# Side-chain swaps in an antibody Fv against a DUF982 protein

The target is the DUF982 domain-containing protein of Pseudaminobacter manganicus.

Target sequence: MNRLQFFSSVRVSRGSGHPVEDIENVAEALAFLREWPVGRRGPVYRCAFNCCSAAMAMQMTAEEARKSFTGFARITGLLVDSGTPPLPVGREAKPGTLAH

Starting Fv, with VH and VL each numbered sequentially: VH: EVQLLESGGGLVQPGGSLRLSCAASGFTFDDFFMAWVRQAPGKGLEWVSLLLPIVDLTYYADSVKGRFTISRDNSKNTLFLQMNRLRVEDTAVYFCVRMVVNDDGTEQLWGRGTLVTVSS VL: DIQMTQSPSTLSASVGDRVTMTCRASQTIYKGLAWYQQKPGKAPKLLIYQASSLESGIPSRFSGSGSGTEFTLTISSLQPDDVATYYCQQSFDDFTFGLGTKVEIK

Computed backbone of the complex, before any changes:
Amino acid sequence: MNRLQFFSSVRVSRGSGHPVEDIENVAEALAFLREWPVGRRGPVYRCAFNCCSAAMAMQMTAEEARKSFTGFARITGLLVDSGTPPLPVGREAKPGTLAH
Amino acid sequence: EVQLLESGGGLVQPGGSLRLSCAASGFTFDDFFMAWVRQAPGKGLEWVSLLLPIVDLTYYADSVKGRFTISRDNSKNTLFLQMNRLRVEDTAVYFCVRMVVNDDGTEQLWGRGTLVTVSS
Amino acid sequence: DIQMTQSPSTLSASVGDRVTMTCRASQTIYKGLAWYQQKPGKAPKLLIYQASSLESGIPSRFSGSGSGTEFTLTISSLQPDDVATYYCQQSFDDFTFGLGTKVEIK
Repeated sequence: MNRLQFFSSVRVSRGSGHPVEDIENVAEALAFLREWPVGRRGPVYRCAFNCCSAAMAMQMTAEEARKSFTGFARITGLLVDSGTPPLPVGREAKPGTLAH
Repeated sequence: EVQLLESGGGLVQPGGSLRLSCAASGFTFDDFFMAWVRQAPGKGLEWVSLLLPIVDLTYYADSVKGRFTISRDNSKNTLFLQMNRLRVEDTAVYFCVRMVVNDDGTEQLWGRGTLVTVSS
Repeated sequence: DIQMTQSPSTLSASVGDRVTMTCRASQTIYKGLAWYQQKPGKAPKLLIYQASSLESGIPSRFSGSGSGTEFTLTISSLQPDDVATYYCQQSFDDFTFGLGTKVEIK
């Protein structure tokens, strides 16, 4: 079992002209955060980055990291509402995982 | 009942120190951003400090950095703000705030505030 | 640092009026904006988060709009209970507040 996999994906959108992204694990969350503009890395960014980094170091669970990343997305205004259908852009094909 | 209650405000001279307390009841704040926000009389709101308990990370506004220290005592479910080298411009009502940073629907919570007056 | 500029600083209107106030960020904050209501002697109360999402328990006459650098809070029909000061707050990379808009009844 991959202990870094999220139980549910975090859906984010960077706005007009950008696809909805499904963030499904800690590594994907960190990749997203590493692309975040350096001058725009405030306290909520730092919390998400530190939590995801701690999860990679086995000091925190993947679910705790998911909660911190969701908070970053919510507060920065990136979070996509649950009513939006999954869009498989920027990740491997299937909605949900084969390991249900 | 879920609430936050600040205490420890009062009158202090410039250069002095004061420690504010914020008692949480009805919840444990291990999973929340906890913050101090202040408001000078007749003025707007200014965030002061954050504590991110899950990673034990602290953050401070530039105006208080090096003078104020945020901390917690989980056994007493209490947040603290140690204020040193106080200045007249630190005079304000200080609010304790539980910030929502996750997707579980928990509401933002504010205490009633405690007044700090820095005056000779 | 991002500056948050609110206008007008004071707004007078009659009960039942549609009231609009604005908040401008000095650089893009996407939808990372919240609106707060504060009555004298009370703690602020969150009204709107993510620019346009209504907080639980807030009357539907409140609405928020905008993204990027320009944001608007609207009260569709002003009530006496809405007399307060309204603050915007960017939450994108910091927690910076505007200076507020005081709403009064004529």

All structures and outcomes here are computed predictions, and none has been checked by experiment.

## Round 1: VH Leu57Arg

Problem: In which direction, if any, does VH Leu57Arg move predicted binding?

Solution: Downward, so the starting Fv remains the working design. VH Leu57, in CDR-H2, only grazes target Arg46, Cys47 and Asn50. With arginine there, the complex cannot be modelled reliably. A positive charge beside target Arg46 may be unwelcome.

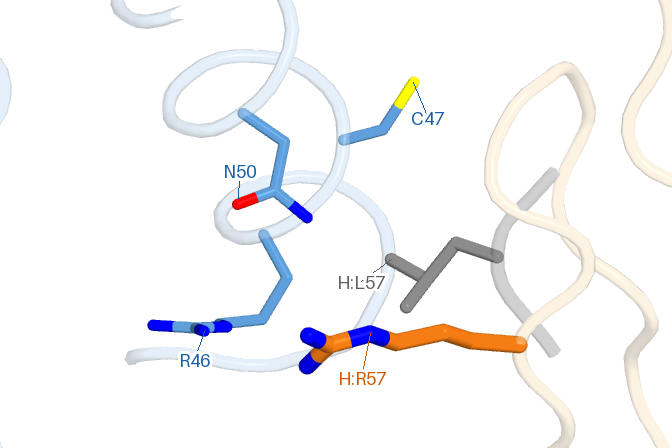
VH Leu57Arg by target Arg46, Cys47 and Asn50, with the old side chain gray, the new one orange and the target's residues blue. Dashes in these pictures mark polar contacts in a single prediction; the text follows the consensus of the predictions, so the two can differ.

## Round 2: VH Tyr59Leu

Problem: Suppose VH Tyr59Leu is introduced. What happens to binding?

Solution: It is predicted to weaken, and the swap is dropped. VH Tyr59, in CDR-H2, rests against target Pro43 and Arg46, while the leucine variant finds no dependable placement. Aromatic rings stack well on proline and arginine, and leucine probably cannot replace that flat face.

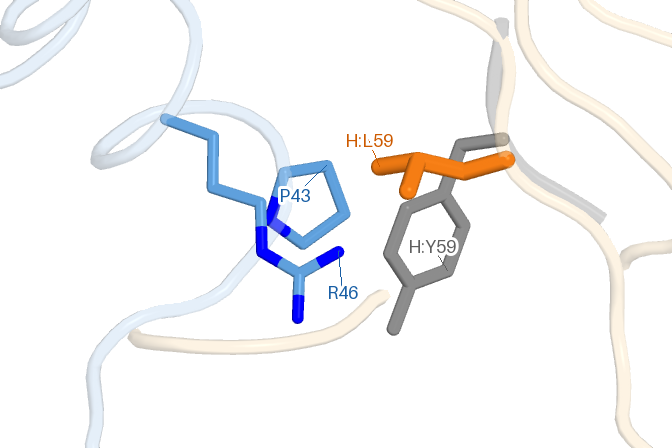
VH Tyr59Leu near target Pro43 and Arg46.

## Round 3: VL Gln50Thr

Problem: Is VL Gln50Thr expected to enhance or reduce affinity?

Solution: It is expected to reduce it sharply, so glutamine stays. VL Gln50, in CDR-L2, lies against Gly77 in a target loop. With threonine, the binding mode becomes uncertain. A short, branched side chain may lack the reach and flexibility to follow this loop.

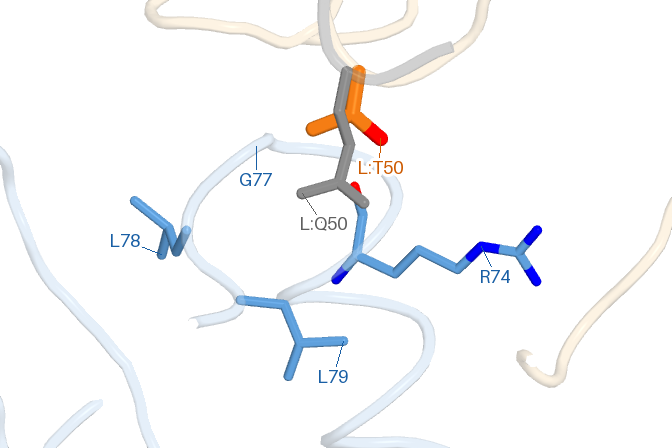
VL Gln50Thr, laid onto the earlier design's pose, with target Arg74, Gly77, Leu78 and Leu79.

## Round 4: VH Thr106Ile

Problem: Which way, if either, does predicted binding go with VH Thr106Ile?

Solution: Upward, and this becomes the working design. VH Thr106, in CDR-H3, has no lasting contact, whereas isoleucine packs against target Arg74, plausibly along the nonpolar stem of that side chain.

The effects spread. VH Phe32 gains target Val44, Gly71 and Ile75, while VH Phe33 gives up Val44 and Cys47, and VH Val100 leaves Arg74. The benefit may come partly from this repacking.

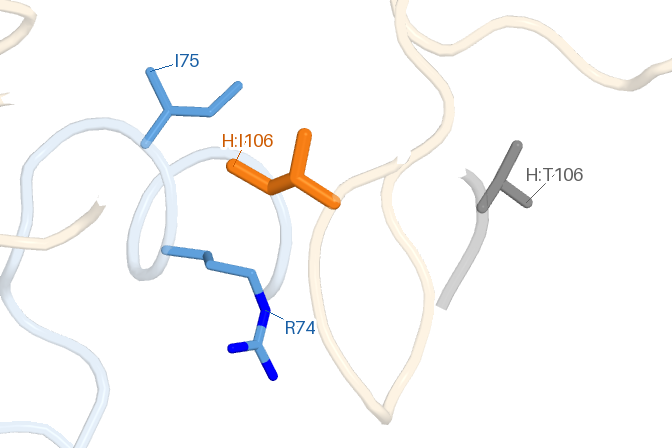
VH Thr106Ile by target Arg74 and Ile75, with the old binder laid onto the new pose.

## Round 5: VH Ile54Ser/VL Asp93Trp

Problem: What happens to binding if VH Ile54Ser/VL Asp93Trp is introduced?

Solution: It is predicted to weaken greatly, and neither swap is kept. VH Ile54, in CDR-H2, touches target Cys51. VL Asp93, in CDR-L3, leans on target Arg40 and forms a salt bridge with it. The variant has no trustworthy pose. Losing either the nonpolar contact or the charge pair could be responsible.

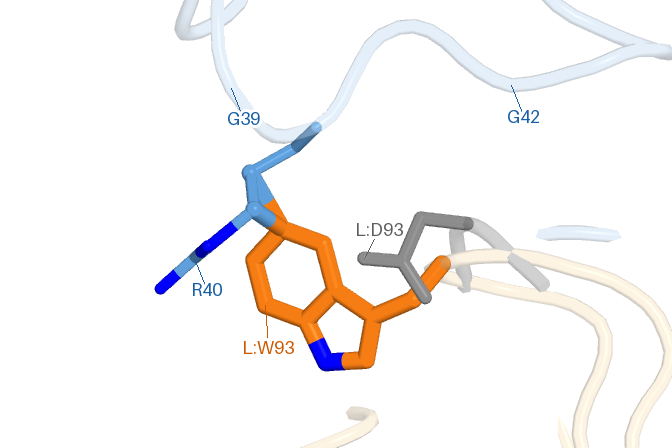
VL Asp93Trp near target Gly39, Arg40 and Gly42.

## Round 6: VL Asp93Phe

Problem: Should we expect VL Asp93Phe to raise or lower affinity?

Solution: It is expected to lower it steeply, so aspartate stays. Phenylalanine cannot form the salt bridge to target Arg40, and again no reliable complex emerges. A ring could in principle stack on arginine, but both aromatic swaps suggest that this site prefers a small, negatively charged partner.

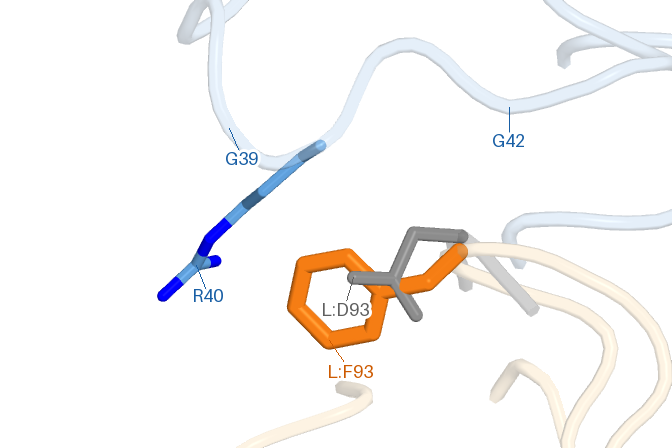
VL Asp93Phe beside target Gly39, Arg40 and Gly42.

## Round 7: VH Phe33Ser

Problem: Does VH Phe33Ser shift predicted binding, and in which direction?

Solution: Binding deteriorates in the prediction, and the swap is set aside. VH Phe33, in CDR-H1, now sits on target Ile75, while serine holds no stable contact. Neighbouring VH Phe32 also loses target Val44, Gly71 and Ile75, although VH Ile106 gains Ile75 and VL Phe95 gains Pro43. The ring at VH 33 may help hold its neighbour in place.

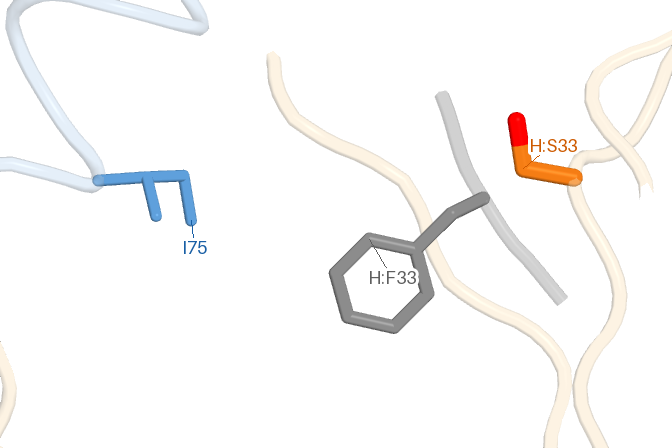
VH Phe33Ser with target Ile75.

## Round 8: VH Tyr59Ser/VL Gly32Thr

Problem: Suppose we make VH Tyr59Ser/VL Gly32Thr. How does binding respond?

Solution: It is predicted to fall a long way, and the working design stands. VH Tyr59 covers target Pro43, and VL Gly32, in CDR-L1, makes a backbone-to-backbone hydrogen bond with target Thr76. The variant cannot be placed with confidence. Serine removes a ring and threonine adds bulk where two backbones meet, so either could contribute.

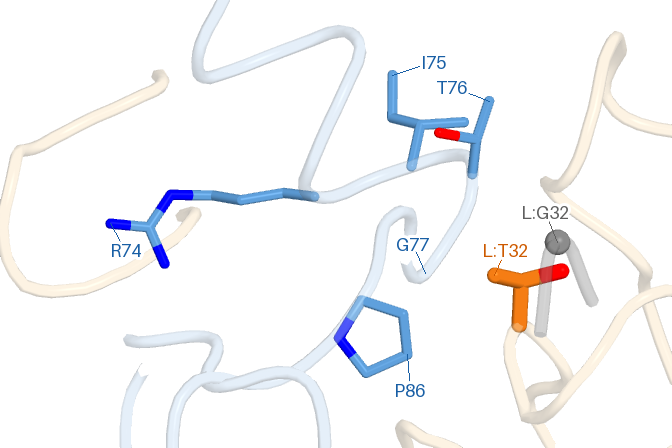
VL Gly32Thr with target Arg74, Ile75, Thr76, Gly77 and Pro86.

## Round 9: VH Phe33Leu/Val101Ile

Problem: Is VH Phe33Leu/Val101Ile expected to be affinity-enhancing or affinity-reducing?

Solution: It is expected to be reducing, so both swaps are dropped. Leucine at VH 33 loses the hold on target Ile75. In CDR-H3, isoleucine at VH 101 keeps valine's contacts with target Gly71 and Ile75 but not Arg74.

The pose moves, bringing new contacts with target Met60, Arg40 and Thr76, while VH Phe32 loses the same partners as in round 7. That again suggests a supporting role for VH Phe33, though the two swaps cannot be separated.

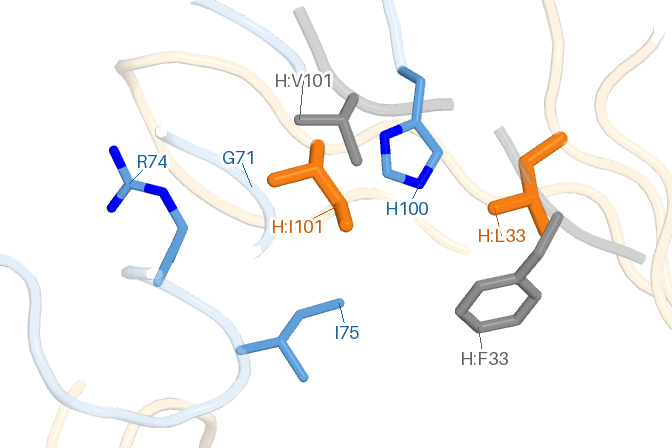
VH Phe33Leu/Val101Ile with target Gly71, Arg74, Ile75 and His100.

## Round 10: VL Gly32Asn

Problem: In which direction, if any, does predicted binding change with VL Gly32Asn?

Solution: Steeply downward, so glycine stays. The backbone of VL Gly32 bonds to that of target Thr76, and the asparagine variant has no convincing pose. Together with the threonine variant, this suggests that the close approach leaves little room for a side chain.

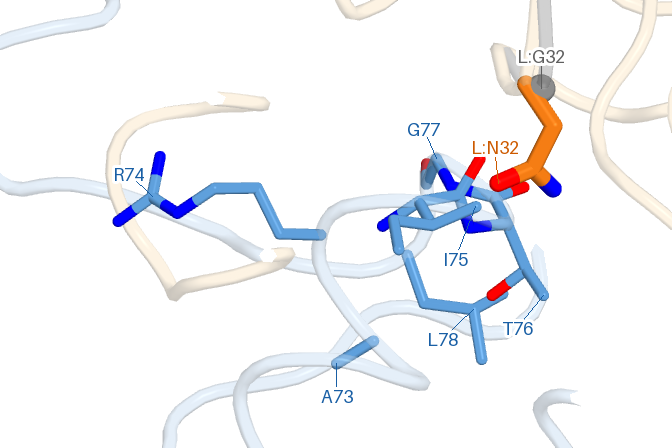
VL Gly32Asn, laid onto the earlier design's pose, with target residues Ala73 through Leu78.

## Round 11: VH Leu52Phe/VL Lys31Phe

Problem: What becomes of binding if VH Leu52Phe/VL Lys31Phe is introduced?

Solution: It is predicted to improve greatly, and both swaps enter the working design. In CDR-H2, phenylalanine at VH 52 keeps leucine's contacts with target Pro43 and Cys47 and adds Val44. In CDR-L1, phenylalanine at VL 31 keeps lysine's contact with target Gly77 and adds Gly15.

Elsewhere, VH Phe32 gains target Cys47 and Ser68, and the VL Thr28 backbone bonds to Arg40, while VH Leu57 leaves Pro43 and VL Ile2 leaves Arg40. Broad rings plausibly suit both the nonpolar helix face and the exposed glycine backbones, but neither swap can claim the gain alone.

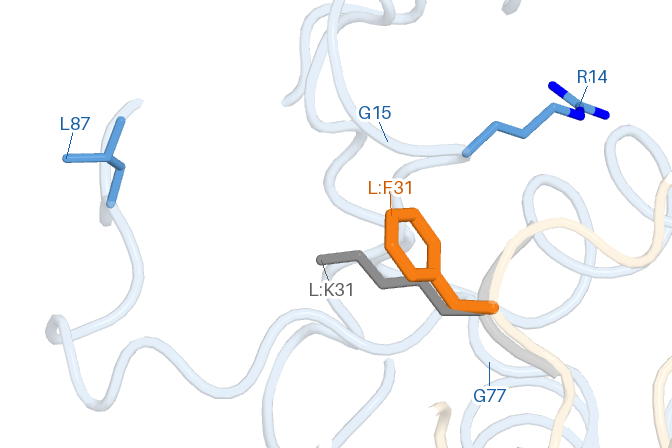
VL Lys31Phe with target Arg14, Gly15, Gly77 and Leu87.

## Round 12: VH Gly105Leu

Problem: Is VH Gly105Leu expected to strengthen or weaken affinity?

Solution: It is expected to weaken it markedly, and is not kept. Glycine and leucine alike only brush target Arg74, so the direct contact explains little. The pose shifts: VH Phe32 loses target Cys47 and Ser68, while VH Tyr59 gains Arg46 and VH Met99 gains Ile75. Glycine may permit a CDR-H3 shape that leucine disfavors.

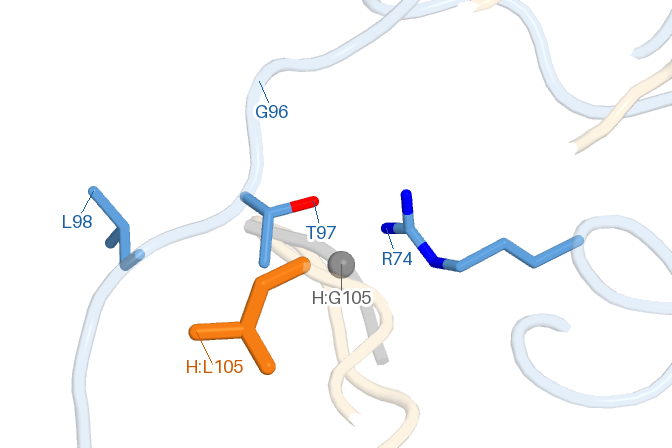
VH Gly105Leu with target Arg74, Gly96, Thr97 and Leu98.

## Round 13: VH Asn102Asp/VL Tyr30Thr

Problem: Which way, if either, does VH Asn102Asp/VL Tyr30Thr take predicted binding?

Solution: Neither way to any clear degree, so the working design is unchanged. In CDR-H3, VH 102 goes from skimming target Arg74 to hydrogen bonding with it through the binder's backbone. In CDR-L1, VL Tyr30 packs against target Arg14, whereas threonine only grazes Arg14, Thr76, Gly77 and Leu78. The swaps might offset each other, or both might matter little.

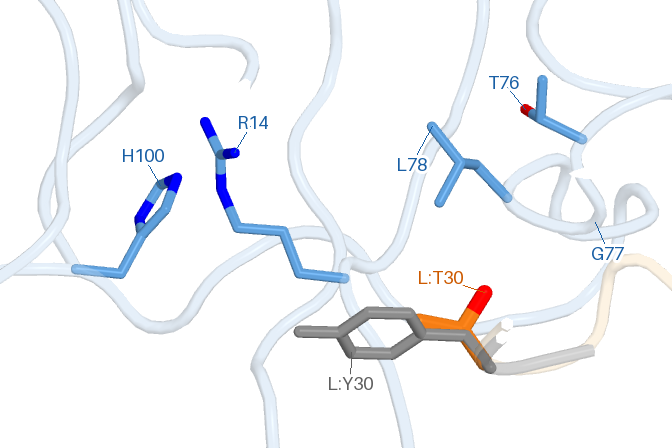
VL Tyr30Thr with target Arg14, Thr76, Gly77, Leu78 and His100.

## Round 14: VH Asn102Asp

Problem: Suppose VH Asn102Asp is made alone. What happens to binding?

Solution: Little change is predicted, and asparagine stays. The same backbone bond to target Arg74 appears, but the new charge forms no salt bridge. Since this swap is roughly neutral alone, VL Tyr30Thr probably costs little too.

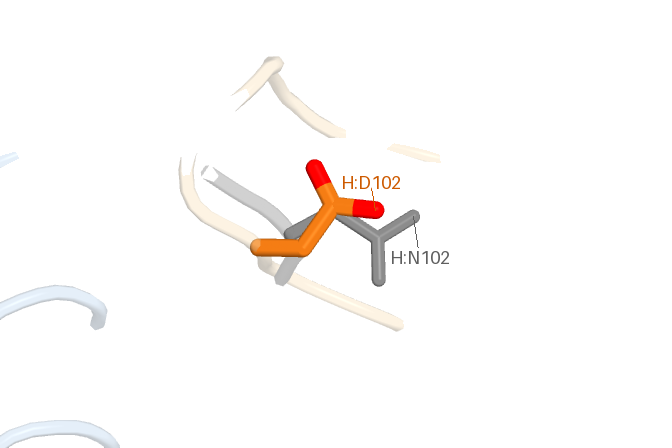
VH Asn102Asp, with no target residue near enough to be drawn.

## Round 15: VH Phe32Leu

Problem: Is VH Phe32Leu expected to enhance or reduce affinity?

Solution: It is expected to do neither, so phenylalanine is retained. VH Phe32, in CDR-H1, touches target Val44, Cys47, Ser68, Gly71 and Ile75, while leucine keeps only Gly71. The contacts do not explain why this costs so little, and they caution against attributing earlier outcomes to this ring alone.

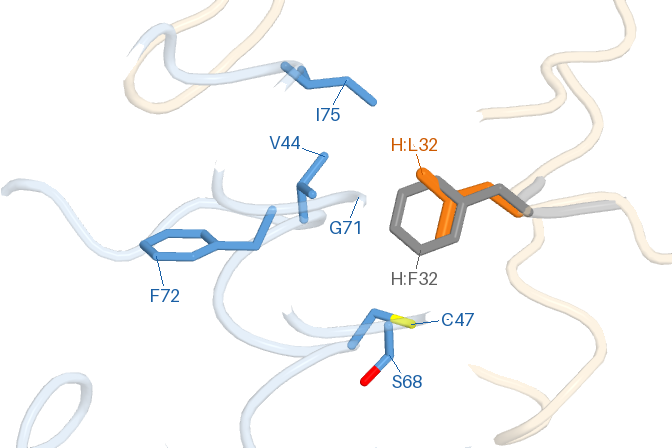
VH Phe32Leu with target Val44, Cys47, Ser68, Gly71, Phe72 and Ile75.

## What this target wants from a binder

The best design carries VH Leu52Phe/Thr106Ile and VL Lys31Phe. It has a confidently modelled interface and is predicted to bind far better than the starting Fv.

Final sequence: VH: EVQLLESGGGLVQPGGSLRLSCAASGFTFDDFFMAWVRQAPGKGLEWVSLLFPIVDLTYYADSVKGRFTISRDNSKNTLFLQMNRLRVEDTAVYFCVRMVVNDDGIEQLWGRGTLVTVSS VL: DIQMTQSPSTLSASVGDRVTMTCRASQTIYFGLAWYQQKPGKAPKLLIYQASSLESGIPSRFSGSGSGTEFTLTISSLQPDDVATYYCQQSFDDFTFGLGTKVEIK

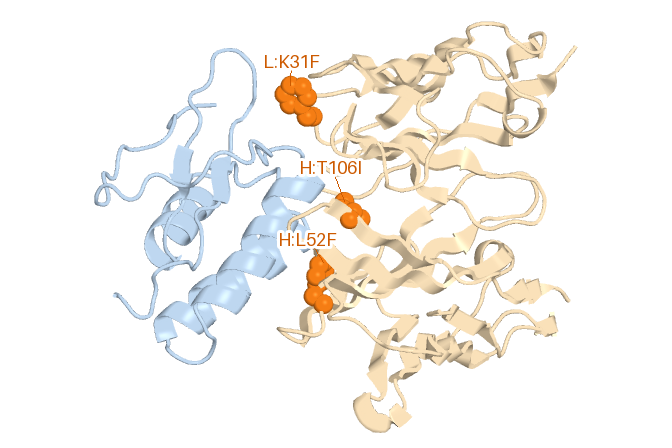
The whole final complex, with the target pale blue, the binder pale orange and the side chains that differ from the start as orange spheres.

On the target's helices, the predictions favor nonpolar cover: rings at VH 52 and 59 over Pro43, Val44 and Cys47, with VH Ile54, Val55 and Leu57 alongside, and VL Phe95 on Val44 and Ile75. They also favor keeping the ring at VH 33. Target Arg74 is met by VH Ile106 and Val101, and by VL Tyr49 and a hydrogen-bonding Gln50.

At the target's loops, they favor aspartate at VL 93 for Arg40, glycine at VL 32 against Thr76, and a ring at VL 31 over Gly15 and Gly77, though that ring was only tried together with VH Phe52. VH 32 and 102, and probably VL 30, tolerate the alternatives tried.

The predictions argue against arginine at VH 57, smaller side chains at VH 33, VH 59 or VL 50, an aromatic replacement for VL Asp93, and added bulk at VL Gly32 or VH Gly105.